# Lecture Notes: Editing a Nanobody Against a TetR/AcrR Family Transcriptional Regulator

The target is a TetR/AcrR family transcriptional regulator from Spirochaetaceae.

Target sequence: MPKIIDHDKRKQEILKRAFVIFAQKGYQDTNLSYIADRCGISRPTLYLYFKDKEEIFYYAVKQMTEGMFRDYKDLFTDDGQSEMIKLKFICRDIIEKCYRKRDFFSCLADFLFQMKRQGKDYSRDIEKRTVGLIYLFSKLIRQGIQKGEFRKVPAKETAYQLFSLIEAFAFQIAMIEKFEPEGAVEVTISYLDSLSVACV

Starting nanobody sequence: QVQLVESGGGLVQAGGSLRLSCTASGRTLDIIGDAWFRQAPGKEREFLATVYVASDSTYYMDSVKGRFTISRDKGKNTVYLQMDSLKPEDTAVYYCTALIRSGSARSYWGQGTQVTVSS

In silico complex, binder last:
């Protein structure tokens, strides 16, 4: 019997495989024919789902970042657990994910450089992905201040500082071939500890 | 299925000490952190103390700082609350909670243990 194609599932499968290909070959060296071949489909069939390499890459990035927020959304709720514990978990998990996916993040950096040379500005798309995380950090910091876990710090500015620290480590992980992520985790945890009421 | 079981509650005179234990049961647990709460009759649940597993960093509410100590035994998946210099106002049901990763990270709660401090 002929197989019924779930186009949404097929699109997600293409993106998952494209993600791996981009991480292995880089953005510039990846072409649509190679992606189609590795997916077991024709190039015309690939065009049913995506108009070009830029779109495939954009959706691969979007799918990765949406999964990241999905992983933390349940921590938004004040469930009675410590906000410091939540922040430490989220920050460690983000840094470890950046390390495990460093080849893809190197590819992302190359993509952004190439797009800038073409006069294309993807910085707004990146900003959209960071707003949710900065909001989460700010909310957890504010809740921690209310509970007496944290010193009275400016929550929004502190959330920005925390995000900036993680962003700097994500860049170093992507650009420095032998960067050790545990050092980045320790620095970030030490920063979070400095926000504690008990830290004087 | 993860279960948290508190123990060590009971009756104690003012100025005395108790040590509460909370053991997480289940296969292969990735415990991120533990916390203790209490609830006195007619009051809202109150956060007391927490510990982050990876660094053993601890945090305490001012009302218990210096009197209560949270600690962990990683080999036994057990968190402790050592309570010293107990006061009648410490009378409450004490709850442990844990943030545990099994796929996604989730909070789990124990059933509570009664602590009664007599004058």
């Amino acid at each position: 019997m002929p197989k019924i194609i779930d186009h949404d599932k097929r699109k997600q499968e293409i993106l998952k495989r494209a993600f791996v290909i981009f991480a292995q070959k880089g953005y510039q060296d990846t072409n649509l024919s190679y992606i189609a071949d590795r997916c077991g489909i024709s190039r015309p069939t690939l065009y049913l789902y995506f108009k070009d390499k830029e779109e495939i890459f954009y959706y691969a990035v979007k799918q990765m970042t949406e999964g990241m927020f999905r992983d933390y959304k349940d921590l938004f709720t004040d469930d009675g657990q410590s906000e410091m514990i939540k922040l430490k978990f989220i920050c460690r998990d983000i840094i470890e994910k950046c390390y495990r996916k460093r080849d893809f993040f190197s590819c992302l950096a190359d993509f952004l450089f190439q797009m800038k040379r073409q006069g294309k500005d993807y910085s707004r798309d990146i900003e959209k992905r960071t707003v949710g995380l900065i909001y989460l950090f700010s909310k957890l910091i504010r809740q921690g201040i209310q509970k007496g876990e944290f010193r009275k710090v400016p929550a929004k500015e502190t959330a920005y500082q925390l995000f900036s620290l993680i962003e700097a480590f994500a860049f170093q992980i992507a650009m420095i071939e032998k960067f050790e992520p545990e050092g980045a985790v320790e620095v970030t945890i030490s920063y979070l500890d400095s926000l504690s009421v008990a830290c004087v | 299925q993860v279960q948290l079981v508190e123990s060590g509650g009971g009756l104690v005179q003012a100025g005395g000490s108790l040590r509460l234990s909370c053991t997480a049961s289940g296969r292969t647990l990735d415990i991120i952190g533990d916390a203790w709460f209490r609830q006195a009759p007619g009051k809202e649940r109150e956060f007391l103390a927490t510990v982050y597993v990876a660094s053993d960093s601890t945090y305490y509410m001012d009302s218990v700082k210096g009197r209560f100590t949270i600690s962990r035994d990683k080999g036994k998946n057990t968190v402790y609350l050592q309570m010293d210099s107990l006061k009648p106002e410490d009378t409450a049901v004490y709850y442990c909670t844990a943030l545990i990763r099994s796929g996604s990270a989730r909070s789990y709660w124990g059933q509570g243990t009664q602590v009664t401090v007599s004058s």

Every structure and binding effect described here is computed; none has been measured.

## 1. Arg106 to Lys

Against the target, the Arg106 to Lys variant is predicted to perform far better than the baseline, here the starting design, so Lys106 is carried forward. Residues are counted straight along the chain shown, not by an antibody scheme. Position 106 lies in CDR3. Arg106 has no lasting contact with the target, and Lys106 only grazes the target's Asp78. The clearer changes are elsewhere in the binder: Gly33 gains a backbone hydrogen bond to Gln81, Phe47 packs against Ser82, and Thr97 hydrogen-bonds to the backbone of Gly80. In exchange, Leu99 loses its packing on Ile85 and Ser107 its hydrogen bond to Asp79. The edit keeps the positive charge, and its own contacts don't explain so large a gain.

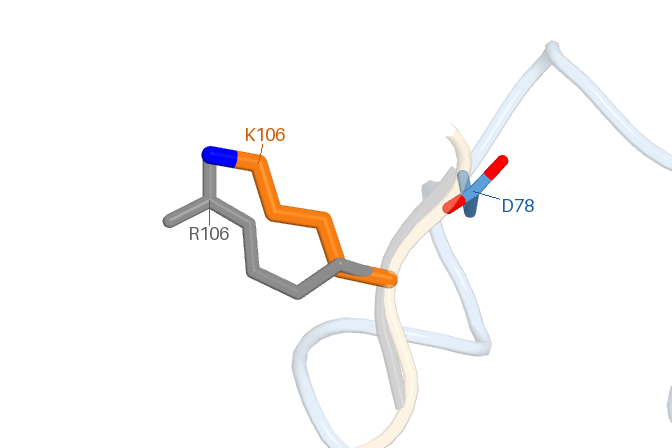
Arg106 to Lys beside the target's Asp78, with the old side chain in gray, the new one in orange and the target in blue. Here and below, any dashes link polar atoms that lie close in one sampled model; the text counts only contacts that most of the models share.

## 2. Gly33 to Ala, Asp34 to Asn, Tyr52 to Asp, Ser107 to Thr

Under Gly33 to Ala, Asp34 to Asn, Tyr52 to Asp and Ser107 to Thr, binding to the target is predicted to be worse, and the baseline stands. In CDR1, Ala33 packs on the target's Ile85 but gives up the backbone hydrogen bond to Gln81, while Asn34 loses a faint touch on Gln81. In CDR2, Tyr52 packs on Ile85 and Lys88 and hydrogen-bonds to Arg92; Asp52 keeps only the Ile85 packing. In CDR3, Thr107 keeps its side-chain hydrogen bond to Asp78 and its packing on Gly80, but loses the backbone hydrogen bond to Asp78. The lost polar contacts may account for the drop, though four edits made together can't be ranked.

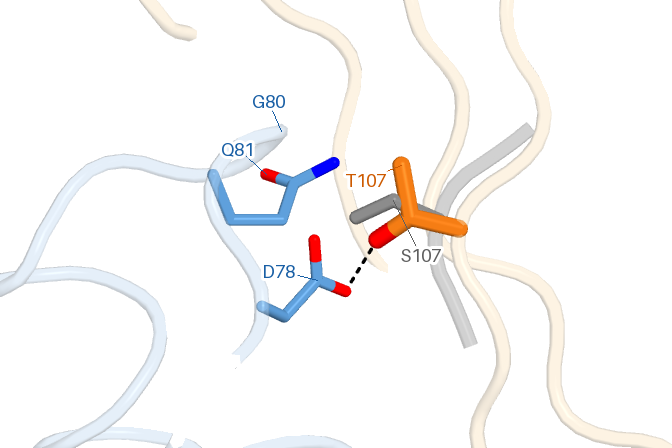
Ser107 to Thr near the target's Asp78, Gly80 and Gln81.

## 3. Asp34 to Gln, Arg101 to Lys

In this model, Asp34 to Gln with Arg101 to Lys appears to leave the binder better at binding the target, and both edits join the baseline. Gln34, in CDR1, grazes the target's Gln81 just as Asp34 does. In CDR3, Lys101 repeats what Arg101 does, packing on Phe89 and forming a salt bridge with Asp93. That fits a positive charge facing a negative one, but it is true before and after. Elsewhere, the binder's Thr50 stops packing on Ser82. The contacts leave the gain unexplained, and the pair doesn't show which edit matters.

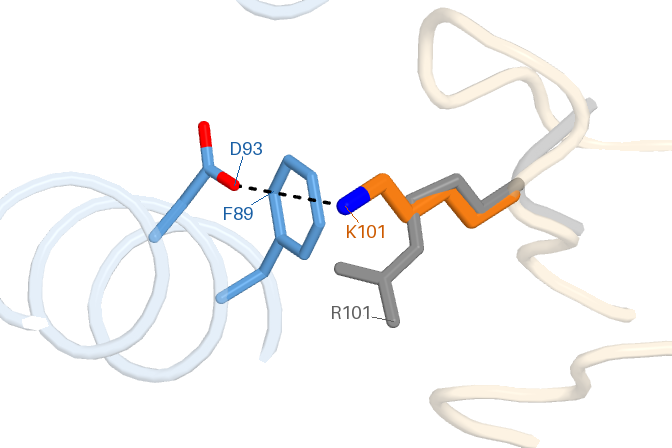
Arg101 to Lys with the target's Phe89 and Asp93.

## 4. Thr50 to Arg, Val51 to Arg, Tyr52 to Pro, Ala105 to Ser

Carrying Thr50 to Arg, Val51 to Arg, Tyr52 to Pro and Ala105 to Ser, the binder is expected to attach to the target far less firmly, so the baseline is kept. In that baseline, three CDR2 neighbors meet the target: Thr50 hydrogen-bonds to Gln81 and packs on Ile85, Val51 grazes Ile85, and Tyr52 reaches Ile85, Lys88 and Arg92. Ala105, in CDR3, packs on Phe89. The model finds no dependable placement for the variant, so its new contacts can't be read. Two bulky, charged arginines beside the greasy Ile85 are a plausible problem, but the edits are not separated.

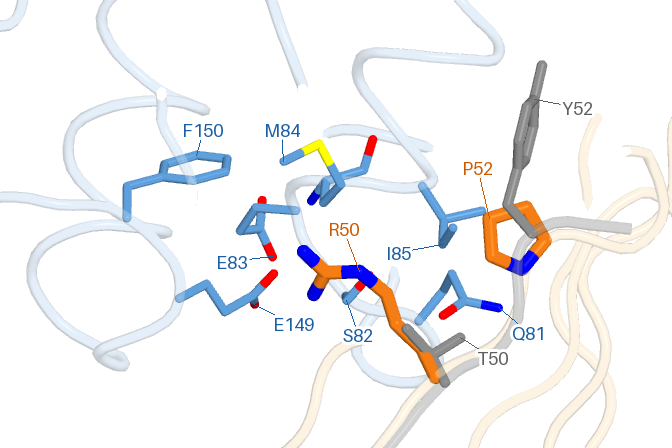
Thr50 to Arg and Tyr52 to Pro, laid onto the earlier design's pose, near the target's Gln81, Ser82, Glu83, Met84, Ile85, Glu149 and Phe150.

## 5. Gly33 to Phe, Ala105 to Met

If I had to sum up Gly33 to Phe with Ala105 to Met in a word, the predicted one would be "worse", and by a wide margin; the baseline stays. Yet both new side chains find partners. Phe33, in CDR1, packs on the target's Gln81, Ile85 and Phe89, and Met105, in CDR3, packs on Asp71, Leu75 and Phe89 and adds a backbone hydrogen bond to Asp74. The binder shifts on the target, however. Lys101 gains a salt bridge with Asp71 and Tyr52 packs on Arg92, but Tyr52 leaves Ile85 and Lys88, and Thr50 loses its hydrogen bond to Gln81. The added bulk probably forces the shift, which costs established contacts.

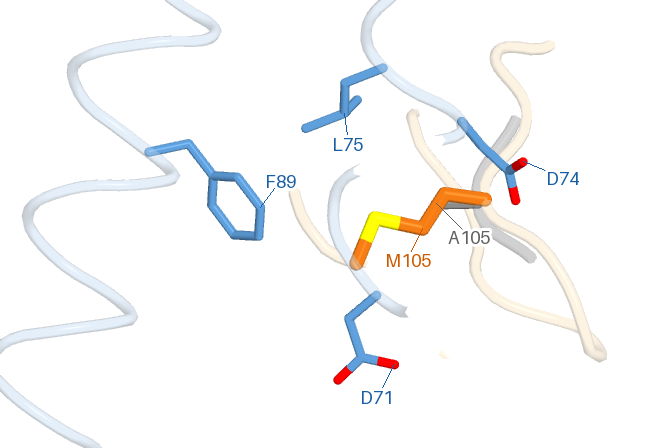
Ala105 to Met, with the old binder laid onto the new pose, near the target's Asp71, Asp74, Leu75 and Phe89.

## 6. Tyr52 to Thr, Thr97 to Ser

The sequence containing Tyr52 to Thr and Thr97 to Ser is predicted to bind the target much more loosely, and neither edit is kept. Thr52, in CDR2, still packs on the target's Ile85 but no longer reaches Lys88 or Arg92. Ser97, in CDR3, keeps both the hydrogen bond to the backbone of Gly80 and the packing there. Nearby, the binder's Tyr59 trades its contacts with Met84, Ile85 and Lys88 for Glu149. Because the contacts at 97 survive, the shorter side chain at 52 is the likelier weak point, though the pair doesn't prove it.

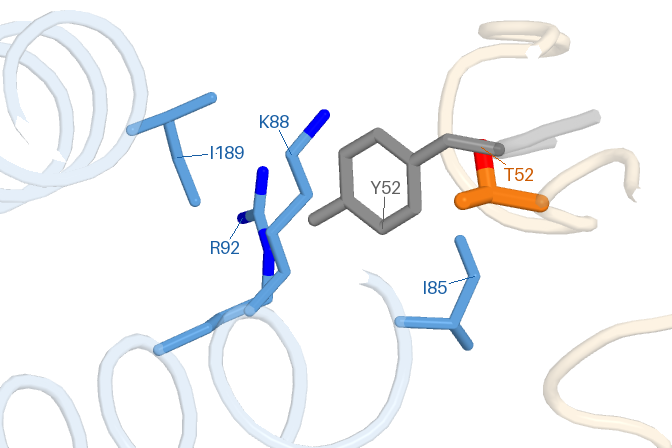
Tyr52 to Thr near the target's Ile85, Lys88, Arg92 and Ile189.

## 7. Tyr52 to Glu, Thr97 to Asn, Lys106 to His, Ser107 to Tyr

Against the target, the variant with Tyr52 to Glu, Thr97 to Asn, Lys106 to His and Ser107 to Tyr is predicted to perform far worse than the baseline, which carries on unchanged. One edit falls in CDR2 and three in CDR3. At stake are Tyr52's contacts with Ile85, Lys88 and Arg92, Thr97's hold on Gly80, Lys106's light touch on Asp78, and Ser107's hydrogen bonds to Asp78. No reliable pose emerges, so the fate of each contact is unknown. Tyrosine is much larger than serine, which may crowd position 107, but this set can't single it out.

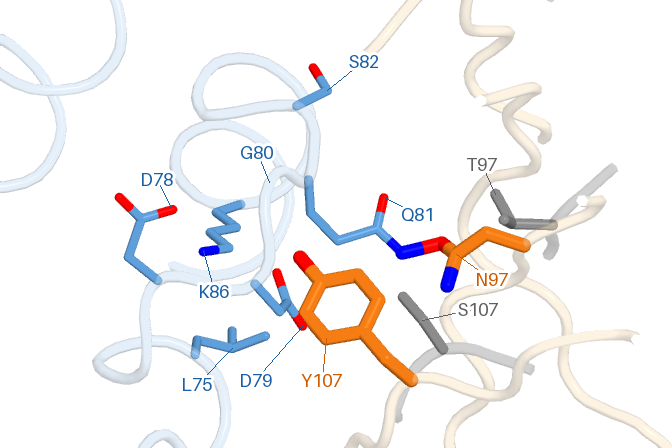
Ser107 to Tyr and Thr97 to Asn near the target's Leu75, Asp78, Asp79, Gly80, Gln81, Ser82 and Lys86.

## 8. Leu99 to Trp

Under Leu99 to Trp, binding to the target is predicted to be far worse, and Leu99 stays. This CDR3 leucine packs on the target's Leu75 and Gln81. With tryptophan there, the model can't place the binder with confidence. Since this edit stands alone, the loss belongs to it. Both side chains are greasy, so the likely difficulty is size: the space that holds leucine may not admit a much larger ring system.

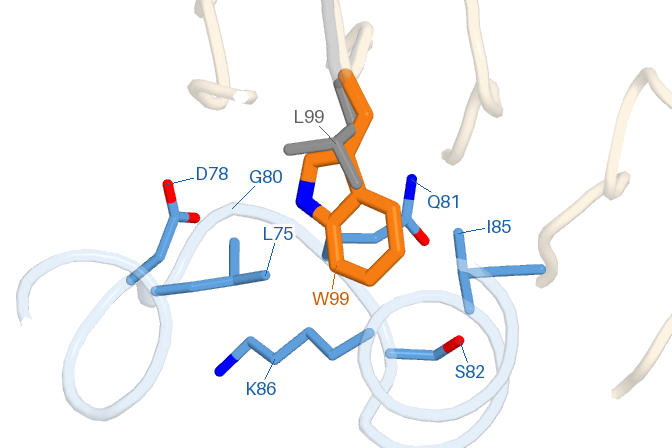
Leu99 to Trp, laid onto the earlier design's pose, near the target's Leu75, Asp78, Gly80, Gln81, Ser82, Ile85 and Lys86.

## 9. Thr28 to Ser, Tyr52 to Asp, Ala54 to Pro, Ser104 to Thr

In this model, Thr28 to Ser, Tyr52 to Asp, Ala54 to Pro and Ser104 to Thr together appear to leave the binder better at binding the target, and all four are carried forward. Position 28, in CDR1, touches nothing lasting before or after, and position 104, in CDR3, grazes Asp71 both times. The visible changes are in CDR2. Asp52 keeps the packing on Ile85 and Lys88 and replaces tyrosine's hydrogen bond to Arg92 with a salt bridge, while Pro54 packs on Arg92, which Ala54 only brushes. Opposite charges at 52 and Arg92 may help, but Asp52 also appears in trial 2's weaker set, where no such salt bridge forms.

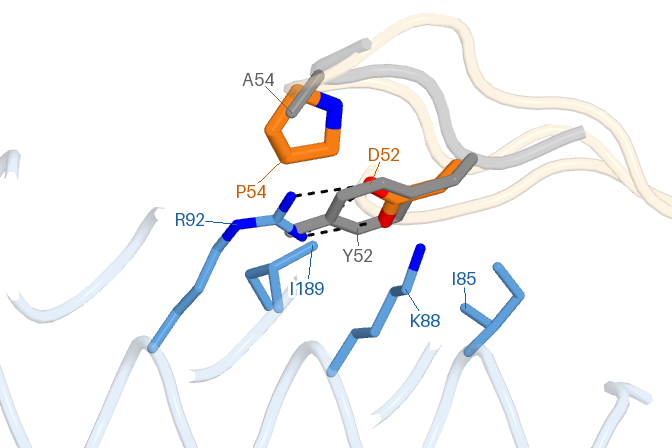
Tyr52 to Asp and Ala54 to Pro near the target's Ile85, Lys88, Arg92 and Ile189.

## 10. Ser55 to Asp

Carrying Ser55 to Asp, the binder is expected to attach to the target with about equal firmness, and the baseline keeps Ser55. This CDR2 serine only brushes the target's Arg92. Asp55 forms salt bridges with Lys88 and Arg92, but it also sits close to Asp193, which has the same negative charge. Repulsion there may cancel what the salt bridges add.

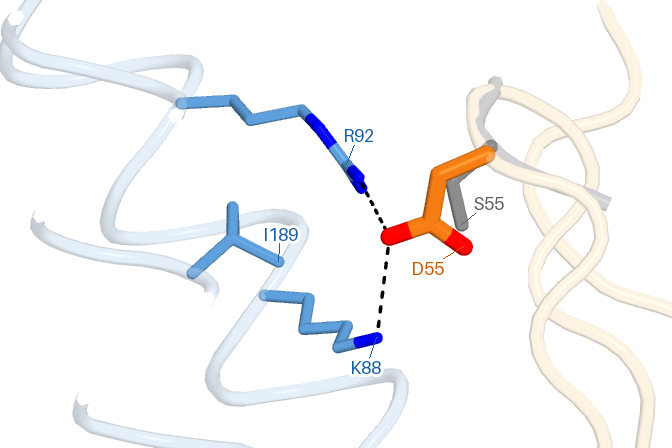
Ser55 to Asp near the target's Lys88, Arg92 and Ile189.

## 11. Asp52 to Leu, Leu99 to Ala

If I had to sum up Asp52 to Leu with Leu99 to Ala in a word, the predicted one would be "worse", again by a wide margin, so the baseline holds. Asp52, in CDR2, has its salt bridge with Arg92 and its packing on Ile85 and Lys88; Leu99, in CDR3, packs on Leu75 and Gln81. The variant has no trustworthy pose. Leucine can't form a salt bridge, and alanine offers less surface for packing. Either loss could matter, and the pair doesn't say which does.

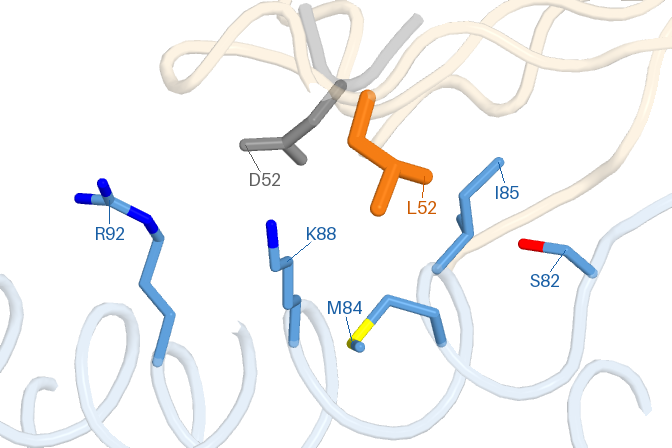
Asp52 to Leu near the target's Ser82, Met84, Ile85, Lys88 and Arg92.

## 12. Gly33 to Tyr, Ser107 to Leu

The sequence containing Gly33 to Tyr and Ser107 to Leu is predicted to bind the target much more loosely, and both edits are dropped. Gly33, in CDR1, now only grazes the target's Gln81 and Ile85. Ser107, in CDR3, makes backbone and side-chain hydrogen bonds to Asp78 and packs on Gly80. The model gives no dependable placement for the variant. Leucine's side chain can't hydrogen-bond to Asp78 as serine's does, which may contribute, but tyrosine's bulk at 33 is an equally open explanation.

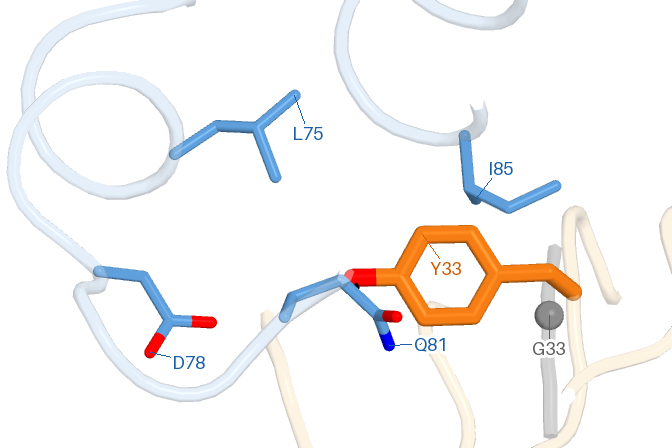
Gly33 to Tyr near the target's Leu75, Asp78, Gln81 and Ile85.

## 13. Ser102 to Glu

Against the target, the Ser102 to Glu variant is predicted to perform about on par with the baseline, which keeps Ser102. This CDR3 position has no lasting contact with the target as serine or as glutamate. A side chain that meets nothing has little to gain or lose, even when it takes on a charge.

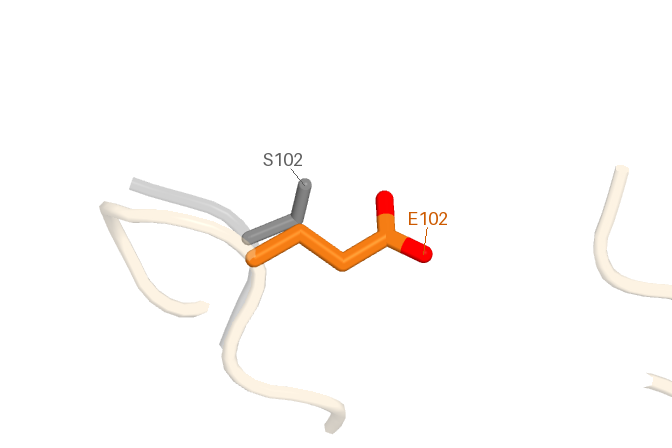
Ser102 to Glu, with no target residue close enough to be drawn.

## 14. Ile32 to Met, Gln34 to Thr, Ala35 to Leu, Val51 to Tyr

Under Ile32 to Met, Gln34 to Thr, Ala35 to Leu and Val51 to Tyr, binding to the target is predicted to be worse, and the baseline remains. Three edits are in CDR1. Met32 still packs on Phe89, Thr34 grazes Gln81 and Ile85, and Leu35 packs on Gln81, which Ala35 only grazes. In CDR2, Tyr51 brushes Ile85 as Val51 does. The losses lie at unedited binder residues: Phe37 leaves Gly80, Phe47 moves from Ser82 to Lys147, and Thr50 loses its hydrogen bond to Gln81. Larger side chains at 35 and 51 may disturb these neighbors, but no single edit can be blamed.

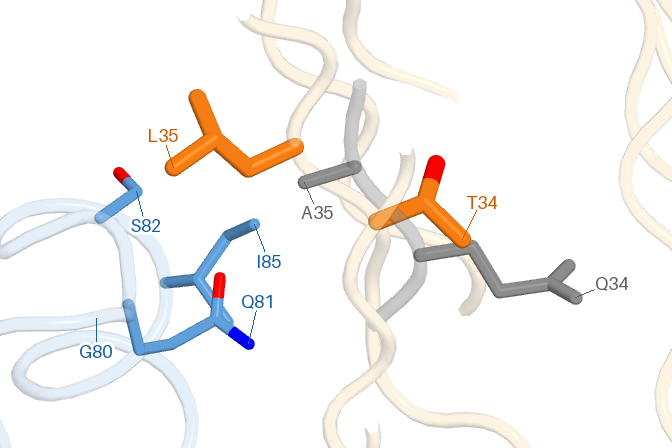
Ala35 to Leu and Gln34 to Thr near the target's Gly80, Gln81, Ser82 and Ile85.

## 15. Pro54 to Ser, Lys101 to Tyr

In this model, Pro54 to Ser with Lys101 to Tyr appears to leave the binder worse at binding the target, so Pro54 and Lys101 remain. In CDR2, Ser54 swaps proline's packing on Arg92 for a hydrogen bond to it, and the neighboring Asp52 loses its salt bridge with that same arginine. In CDR3, Tyr101 still packs on Phe89 but, being uncharged, can't keep the salt bridge with Asp93. Two lost charge pairings fit the drop, though the edits' shares can't be told apart.

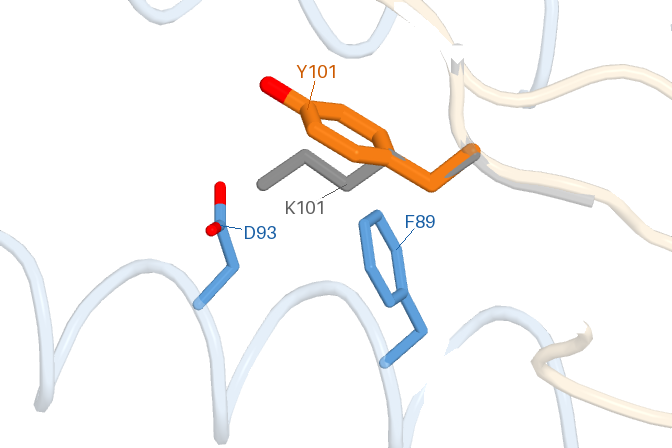
Lys101 to Tyr near the target's Phe89 and Asp93.

## 16. Ser107 to Tyr

Carrying Ser107 to Tyr, the binder is expected to attach to the target far less firmly, and Ser107 is retained. Tyr107, in CDR3, packs on more of the target: Leu75, Asp78, Gly80 and Gln81. But both of serine's hydrogen bonds to Asp78 disappear, and the binder's Thr97 no longer packs on Gly80. This edit stands alone, so the loss is its own. The extra packing evidently doesn't make up for the small polar residue, probably because the larger ring disturbs a close fit.

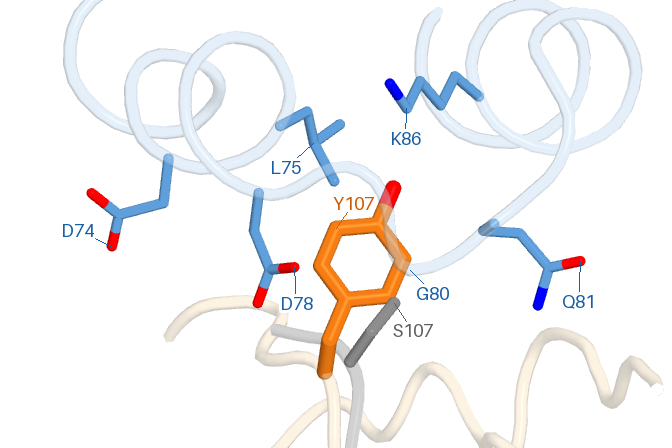
Ser107 to Tyr near the target's Asp74, Leu75, Asp78, Gly80, Gln81 and Lys86.

## 17. Ser55 to Asp, Ser102 to Glu

If I had to sum up Ser55 to Asp with Ser102 to Glu in a word, the predicted one would be "neutral", and the baseline is unchanged. Asp55, in CDR2, again forms salt bridges with Lys88 and Arg92 while sitting near the like-charged Asp193. Glu102, in CDR3, again meets nothing lasting. The pair behaves as each edit does alone, with no sign that one helps the other.

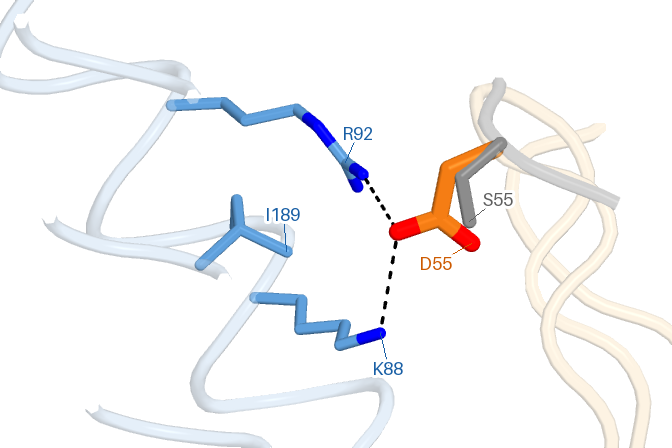
Ser55 to Asp near the target's Lys88, Arg92 and Ile189.

## The best design

The best design is the one formed in trial 9. It differs from the start by Thr28 to Ser, Asp34 to Gln, Tyr52 to Asp, Ala54 to Pro, Arg101 to Lys, Ser104 to Thr and Arg106 to Lys, and it is predicted to bind far better than the starting design.

Final nanobody sequence: QVQLVESGGGLVQAGGSLRLSCTASGRSLDIIGQAWFRQAPGKEREFLATVDVPSDSTYYMDSVKGRFTISRDKGKNTVYLQMDSLKPEDTAVYYCTALIKSGTAKSYWGQGTQVTVSS

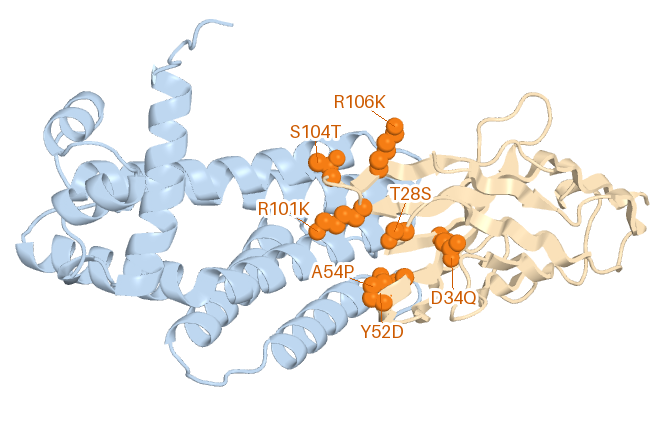
The whole final complex, with the target in pale blue, the binder in pale orange and the side chains that differ from the start as orange spheres.

## What this target wants from a binder

The predictions favor small, polar Ser107 against the target's Asp78 and Gly80; tyrosine there is far worse even by itself. They favor a mid-sized greasy residue at 99, beside Leu75 and Gln81: tryptophan alone is far worse, and alanine appears only in a failing pair.

Around the target's charged residues, they favor a positive side chain at 101, facing Asp93 and packing on Phe89. At 52, aspartate pairs well with Arg92 in the best design, next to Pro54. That advice is conditional, since aspartate also appears in a weaker set, and tyrosine serves well earlier on. Threonine, proline, glutamate and leucine at 52 all occur in losing combinations.

Glycine at 33 and alanine at 105 look best left small, though their replacements were never tried alone. Thr50 and Thr97 are worth keeping for their polar contacts with Gln81 and Gly80, with the same caution. Positions 55 and 102 tolerate a negative charge without benefit. Lysine at 106 comes with a large predicted gain that its own contacts don't explain.

Above all, avoid trading a close fit for bulk: in these models, more packing doesn't reliably mean better binding.